# Substitutions in a nanobody against a bacterial Fe(2+)-trafficking protein

A phenylalanine set among prolines marks our site, where a loop lies beside helices bearing aromatic, aliphatic and basic side chains. The target is a probable Fe(2+)-trafficking protein from bacteria, and the binder is a nanobody.

Target sequence: MSNKVICRKYKEELDGMDKPPFPGPKGEDLFKNVSQKAWDEWLEHQKMLINEGQLNLADRESRNWLNKQMELFLSGEDYAKPSGYRPSE

Starting binder: QVQLVESGGGSVQAGGSLRLSCAASGYSIISLDMAWFRQAPGKGDERVAVIYSLVGRTNYADSVKGRFTISQDNAKNTVYLQMNSLKPEDTALYYCASRGLYSDSDEYDNWGQGTQVTVSS

Structure prediction before any mutation:
Amino acid sequence: MSNKVICRKYKEELDGMDKPPFPGPKGEDLFKNVSQKAWDEWLEHQKMLINEGQLNLADRESRNWLNKQMELFLSGEDYAKPSGYRPSE
Amino acid sequence: QVQLVESGGGSVQAGGSLRLSCAASGYSIISLDMAWFRQAPGKGDERVAVIYSLVGRTNYADSVKGRFTISQDNAKNTVYLQMNSLKPEDTALYYCASRGLYSDSDEYDNWGQGTQVTVSS
């Protein structure tokens, strides 16, 4: 069942996820505040980070680093798009 | 309400095979570390296999390497353990567990009830 959320990343109402992406308070927060679109984009970005960085997923520091990247990627602030941004096309 | 439910256990002769399933409900497994543990009588828990679901990387205990294979089906939200060339020492309660890839802890935070595997000589 598709629910609408005000997506933290895109700051608009979009289809939410159908279940939390993982258990616990962080997963519940993402479930309530992140669209399925933004989550899917993060998953593809995360695969790139893991593979290009050759991260050891058994390593706690690597997992902590990924968590930080997730928060930045899904944040409500977009440091690459200043106010008034226009695509070059 | 996250639940892990194991199935596929049973009795088998040495040299045989079994496939265990661990179905997850309540959350998607794709961003989780999923693992199979076993507990033999009088012994502590042993993590026999882990899969890092997003990238598909796996790791195995030396005791099962080459004989067991962990895999997943994201469409069914299910993790499998294919156990080949079973030995009597593989007799144990097998259970699955999950841990958030983004967890602050190294501990598994959700556990299944387990399914019994008995290997006869």

Every structure and every effect on binding here is computed, not measured. Residues are numbered sequentially along each chain, without an antibody scheme. Each step modifies the parent sequence, meaning the best design so far.

1. The starting binder has no reliably modelled position on the target. True or false: Tyr27 to Leu and Asp33 to Asn in CDR1, with Tyr102 to Phe and Ser105 to Leu in CDR3, change binding very little. Prediction: true. The placement remains uncertain, and the parent sequence stays.

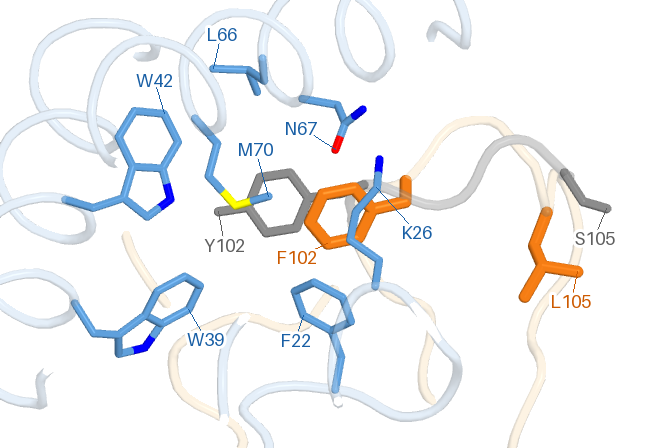
Tyr102 to Phe and Ser105 to Leu, with old side chains gray, new ones orange, and target residues, including Phe22 and Trp42, blue. Each close-up shows one of several predicted models, with close polar atoms joined by dashes; a bond that most other predictions lack is treated as absent in the text.

2. Suppose we introduce Tyr52 to Thr in CDR2, still without dependable contacts to consult. What happens to binding? Prediction: probably little change. There is no settled pose to interpret, and Tyr52 stays.

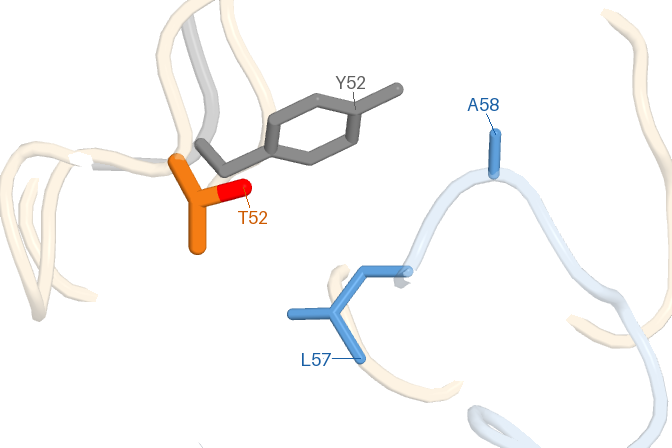
Tyr52 to Thr, with target Leu57 and Ala58.

3. Gly100 in CDR3 has no side chain and no trustworthy contacts. How should Gly100 to His rank against the parent sequence? Prediction: above it. The binder now has a credible pose, with His100 against target Phe22. Ring-to-ring packing may help seat the loop, and His100 is carried forward.

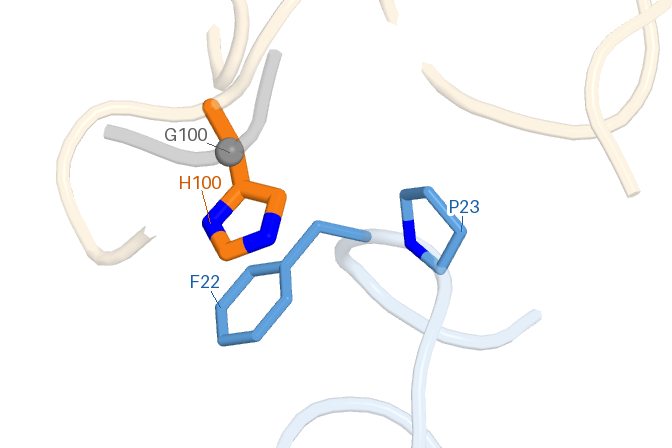
Gly100 to His, with target Phe22 and Pro23.

4. Asp104 in CDR3 hydrogen-bonds through its backbone to target Arg60. Is Asp104 to Asn harmful or helpful? Prediction: neither, apparently. The bond persists, presumably because it needs no side-chain charge, and binder Ser105 adds a backbone hydrogen bond to target Arg63. Asp104 stays.

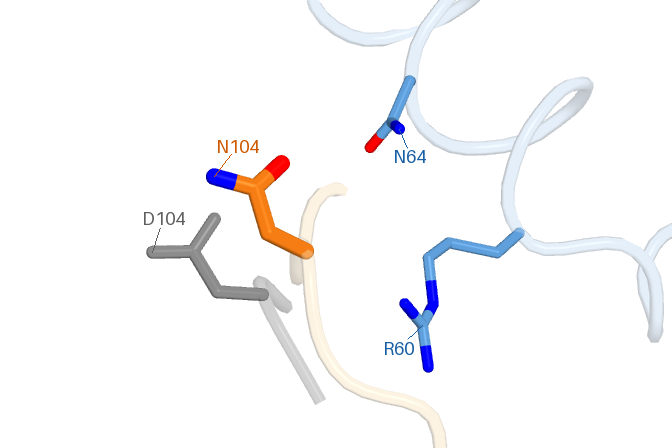
Asp104 to Asn, with target Arg60 and Asn64.

5. Arg57 in CDR2 hydrogen-bonds to the backbone of target Leu55. Is Arg57 to Tyr an upgrade? Prediction: no, a sideways move. Tyrosine bonds to target Asn51 instead, apparently an even trade, and is not kept.

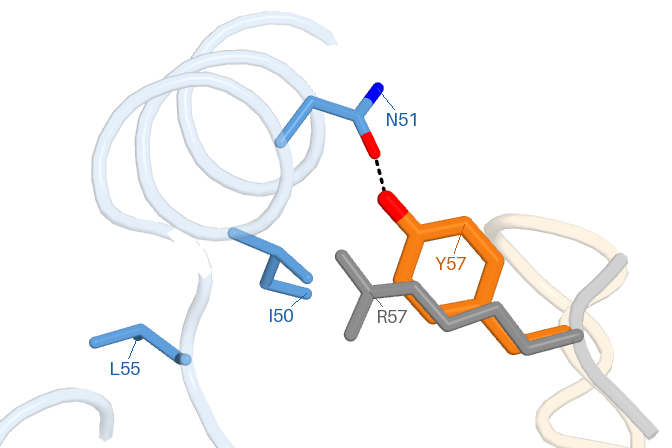
Arg57 to Tyr, with target Asn51 and Leu55.

6. Binder Tyr27 rests on target Pro20, Phe22 and Pro23. In CDR3, Asp104 bonds to target Arg60, Asp106 forms a salt bridge with Arg63, and Asn110 grazes Pro23. Are Tyr27 to Trp, Asp104 to Thr, Asp106 to Glu and Asn110 to Ser together likely to strengthen binding? Prediction: no, they probably weaken it. The pose becomes uncertain again. No single substitution can be blamed, and all are dropped.

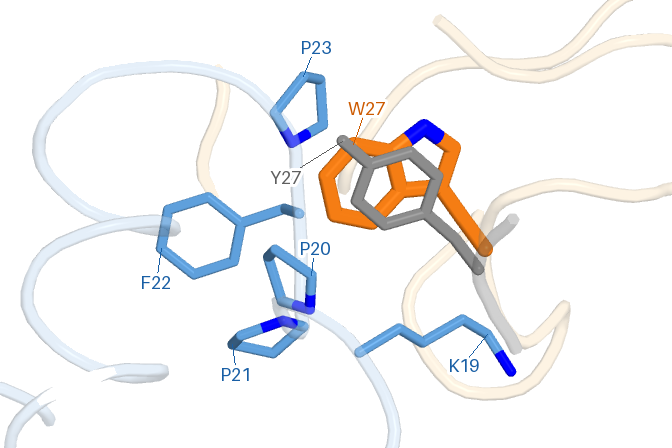
Tyr27 to Trp, with target Lys19 through Pro23.

7. Binder His100 lies against target Phe22. True or false: His100 to Trp changes binding very little. Prediction: true. Tryptophan meets the same phenylalanine, suggesting that the smaller ring already supplies the useful contact. His100 stays.

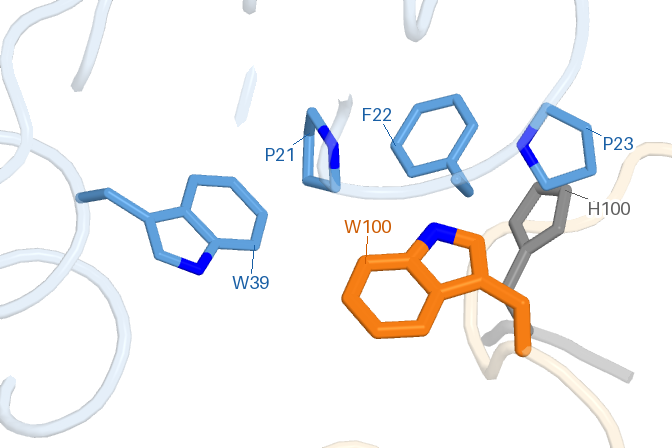
His100 to Trp, with target Phe22 and Trp39.

8. Leu101 in CDR3 only brushes target Gln46, Leu57, Arg63 and Leu66. Suppose we make Leu101 to Met: what happens to binding? Prediction: it likely improves greatly. Methionine reaches target Trp39, perhaps because its unbranched, flexible chain extends where leucine cannot. Binder Ser31, Tyr52 and Ser103 gain contacts with target Pro21, Ala58 and Arg63 respectively, although binder Tyr102 loses its packing against Trp42. Met101 joins the parent sequence.

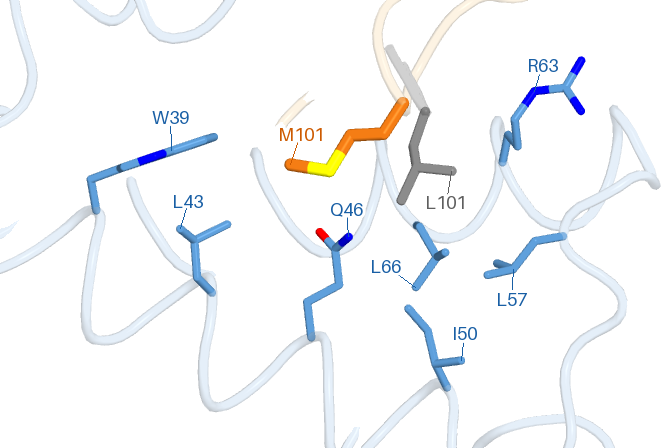
Leu101 to Met, with target Trp39, Leu57 and Arg63.

9. Binder Tyr102 sits among target Phe22, Lys26, Gln46, Leu66, Asn67 and Met70, hydrogen-bonding to Trp42 and Gln46. Where should Tyr102 to Phe rank? Prediction: far below the parent sequence. The ring still finds packing partners, but both hydrogen bonds vanish, along with its contacts to Lys26, Leu66 and Asn67. The hydroxyl probably anchors the ring in this partly polar pocket, and Tyr102 stays.

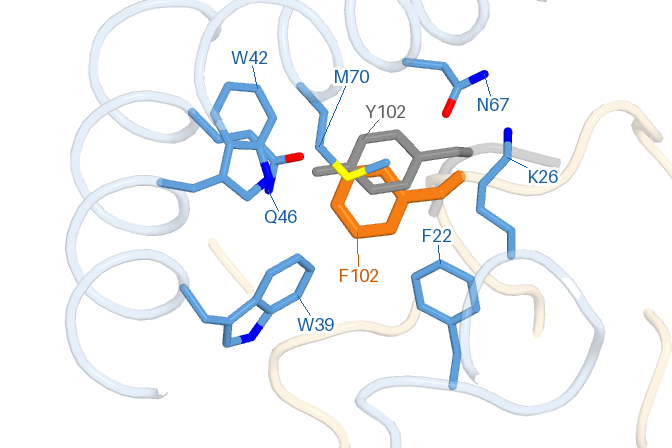
Tyr102 to Phe, with target Phe22, Trp42 and Gln46.

10. Ser31 in CDR1 touches target Pro21. Is Ser31 to Arg harmful or helpful? Prediction: harmful, apparently. Arginine reaches target Leu43, while binder Leu54 loses contact with Leu43 and Lys47. Despite new polar contacts elsewhere, the long side chain may displace useful packing. Ser31 stays.

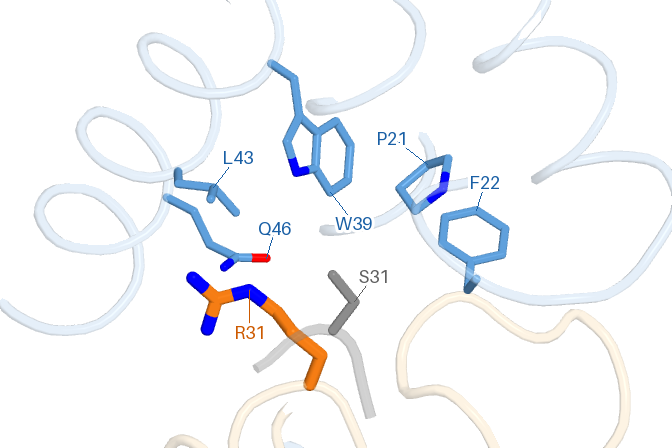
Ser31 to Arg, with target Pro21 and Leu43.

11. Binder Tyr52 now leans on target Leu57 and Ala58. Is Tyr52 to Leu an upgrade? Prediction: no, a large downgrade. Leucine touches target Ile50 and Leu57 but leaves Ala58, and binder Ser31 leaves Pro21. Hydrophobicity alone seems unable to replace the broad tyrosine ring, which is retained.

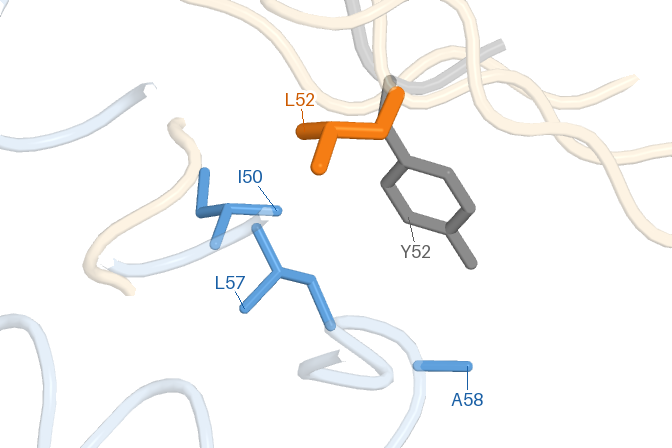
Tyr52 to Leu, with target Ile50, Leu57 and Ala58.

12. Return to binder Ser31, against target Pro21. Is Ser31 to Phe likely to strengthen binding? Prediction: no, it probably weakens it. Like arginine, phenylalanine takes target Leu43 from binder Leu54, and both Leu54 and its neighbour Val55 lose target Lys47. New bonds elsewhere do not compensate. Bulk looks like the shared problem, and Ser31 stays.

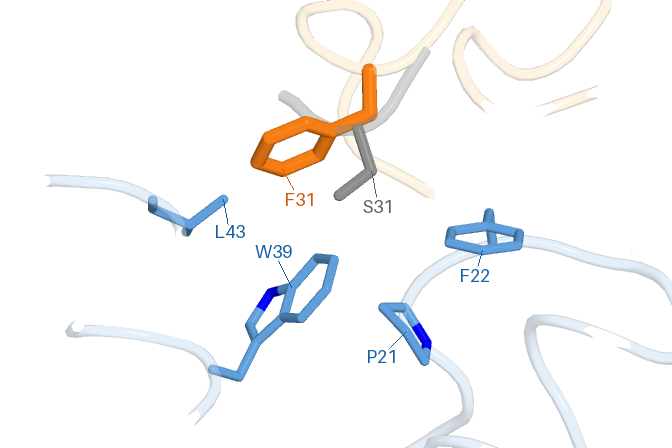
Ser31 to Phe, with target Pro21 and Leu43.

13. Binder Ser105 makes a backbone hydrogen bond to target Arg63. True or false: Ser105 to Pro changes binding very little. Prediction: false; binding improves. Proline nestles against target Ala58, Arg60 and Arg63. Arg63 switches its salt bridge from binder Asp106 to Asp33 and gains bonds to the backbones of binder His100 and Met101. Proline may stiffen CDR3 in a suitable shape, and it is carried forward.

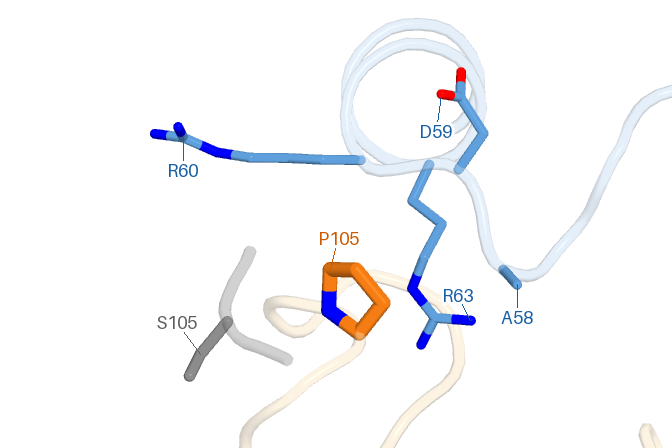
Ser105 to Pro, the old binder overlaid on the new pose, with target Ala58, Arg60 and Arg63.

14. Binder Tyr52 still contacts target Leu57. Suppose we introduce Tyr52 to Thr in this parent sequence: what follows? Prediction: binding probably weakens sharply. Threonine also touches Leu57, so the contacts explain little, though binder Ser31 again leaves target Pro21. The missing ring may matter, a loss that step 2 perhaps could not reveal without a settled pose. Tyr52 stays.

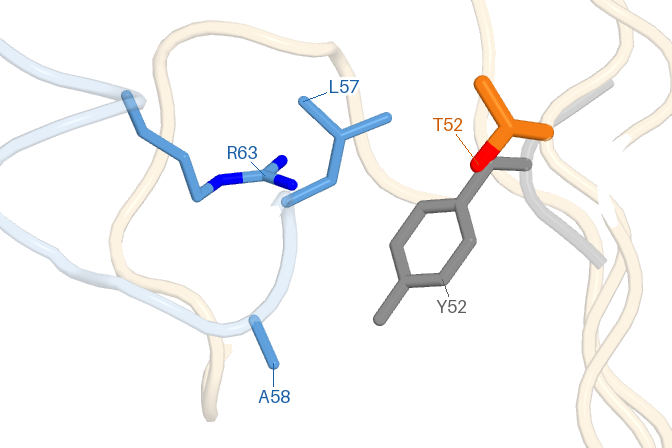
Tyr52 to Thr, with target Leu57, Ala58 and Arg63.

15. In CDR1, Ser28 skims target Lys19 and Pro21, and Asp33 pairs with target Arg63. In CDR3, Arg99 sits near that same positive charge, and Asp104 forms a salt bridge with target Arg60. How should Ser28 to Thr, Asp33 to Gln, Arg99 to Leu and Asp104 to Asn together rank? Prediction: above the parent sequence. Thr28 bonds backbone to backbone with target Pro20, Gln33 hydrogen-bonds to Arg63, Leu99 lies against Arg63, and Asn104 against Arg60. Relief of charge repulsion may offset the lost salt bridges, but no substitution can be credited alone. All four are kept.

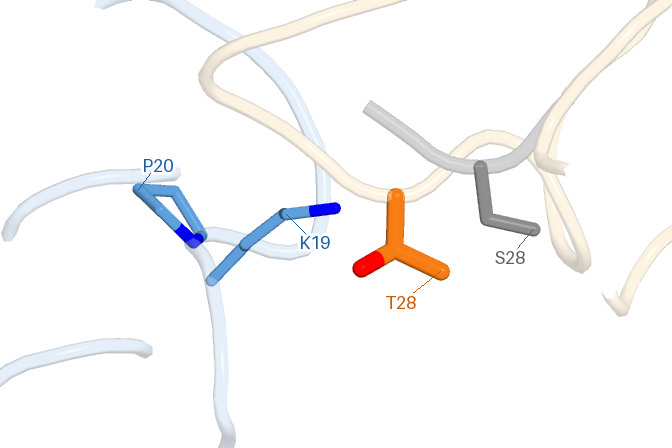
Ser28 to Thr, with target Lys19 and Pro20.

16. Binder Tyr27 covers target Pro20, Phe22 and Pro23, and Thr28 bonds to Pro20. In CDR3, Pro105 meets target Ala58, Arg60 and Arg63, and Asp109 touches Pro23. Are Tyr27 to Phe, Thr28 to Met, Pro105 to Tyr and Asp109 to Ala jointly harmful or helpful? Prediction: very harmful, apparently. Met28 adds packing with target Met17, Lys19 and Pro21, but Phe27 loses Pro20, Tyr105 makes only a backbone bond to Arg63, and Ala109 has no lasting contact. Any of these losses could contribute, and the set is dropped.

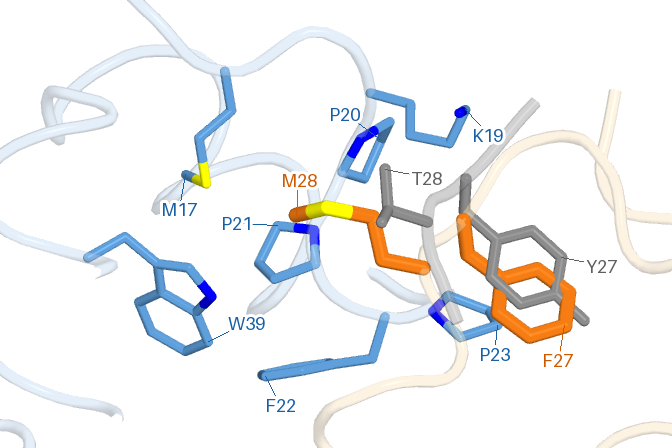
Thr28 to Met and Tyr27 to Phe, with target Met17 and Lys19 through Pro23.

17. Binder Ser31 now rests on target Leu43. Is Ser31 to Asn an upgrade? Prediction: no, a downgrade. Asparagine keeps Leu43 and adds a hydrogen bond to target Gln46, but binder Tyr102 loses target Trp39. Even modest extra bulk may disturb nearby packing. Ser31 stays.

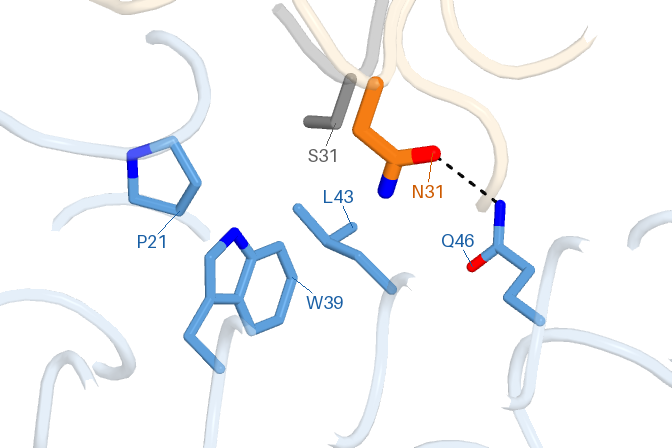
Ser31 to Asn, with target Trp39, Leu43 and Gln46.

18. Binder Tyr27 spans target Pro20, Phe22 and Pro23. Is Tyr27 to Leu likely to strengthen binding? Prediction: no, it probably weakens it greatly. Leucine merely grazes target Lys19 and Pro23, while binder Thr28, Ser31 and Leu32 lose target Pro20, Leu43 and Phe22 respectively. Aromatic rings stack well on prolines, and this one probably positions much of CDR1. Tyr27 stays.

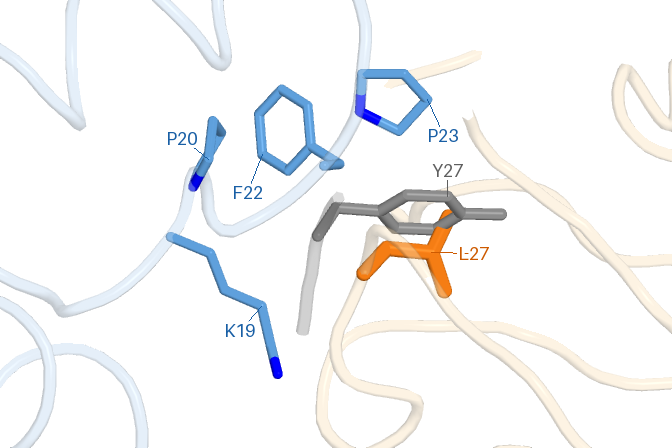
Tyr27 to Leu, with target Pro20, Phe22 and Pro23.

The best design comes from step 15 and carries Ser28 to Thr, Asp33 to Gln, Arg99 to Leu, Gly100 to His, Leu101 to Met, Asp104 to Asn and Ser105 to Pro. Its interface is confidently modelled, and its predicted binding is far better than the starting binder's.

Final sequence: QVQLVESGGGSVQAGGSLRLSCAASGYTIISLQMAWFRQAPGKGDERVAVIYSLVGRTNYADSVKGRFTISQDNAKNTVYLQMNSLKPEDTALYYCASLHMYSNPDEYDNWGQGTQVTVSS

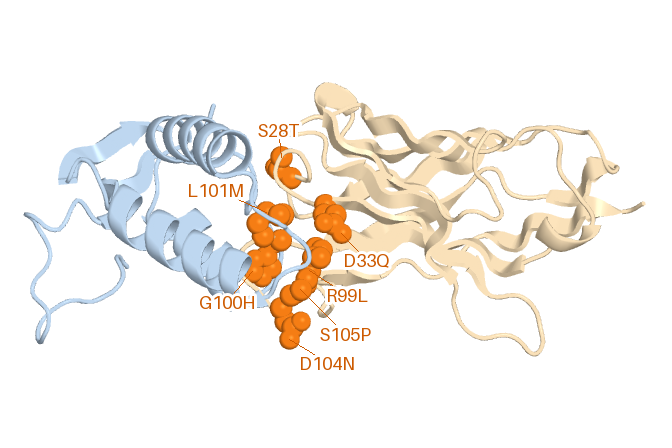
The final complex, target pale blue and binder pale orange, with side chains that differ from the start as orange spheres.

So what does this target want from a binder? In CDR3, the predictions favor a ring at 100 against target Phe22, a flexible methionine at 101, and tyrosine at 102, hydrogen-bonded to target Trp42 and Gln46. Beside target Arg60 and Arg63 they favor proline at 105, along with uncharged residues at 33, 99 and 104, though those three are supported only as a group with Thr28. They also favor tyrosine at 27 over the target's proline-rich loop, and at 52, where it ends up packing against target Ile50 and Leu57 and bonding to Gln46.

The predictions argue against replacing binder Tyr27 or Tyr52 with smaller, nonaromatic side chains, removing the hydroxyl of Tyr102, or enlarging Ser31, even when the larger residue offers a new hydrogen bond.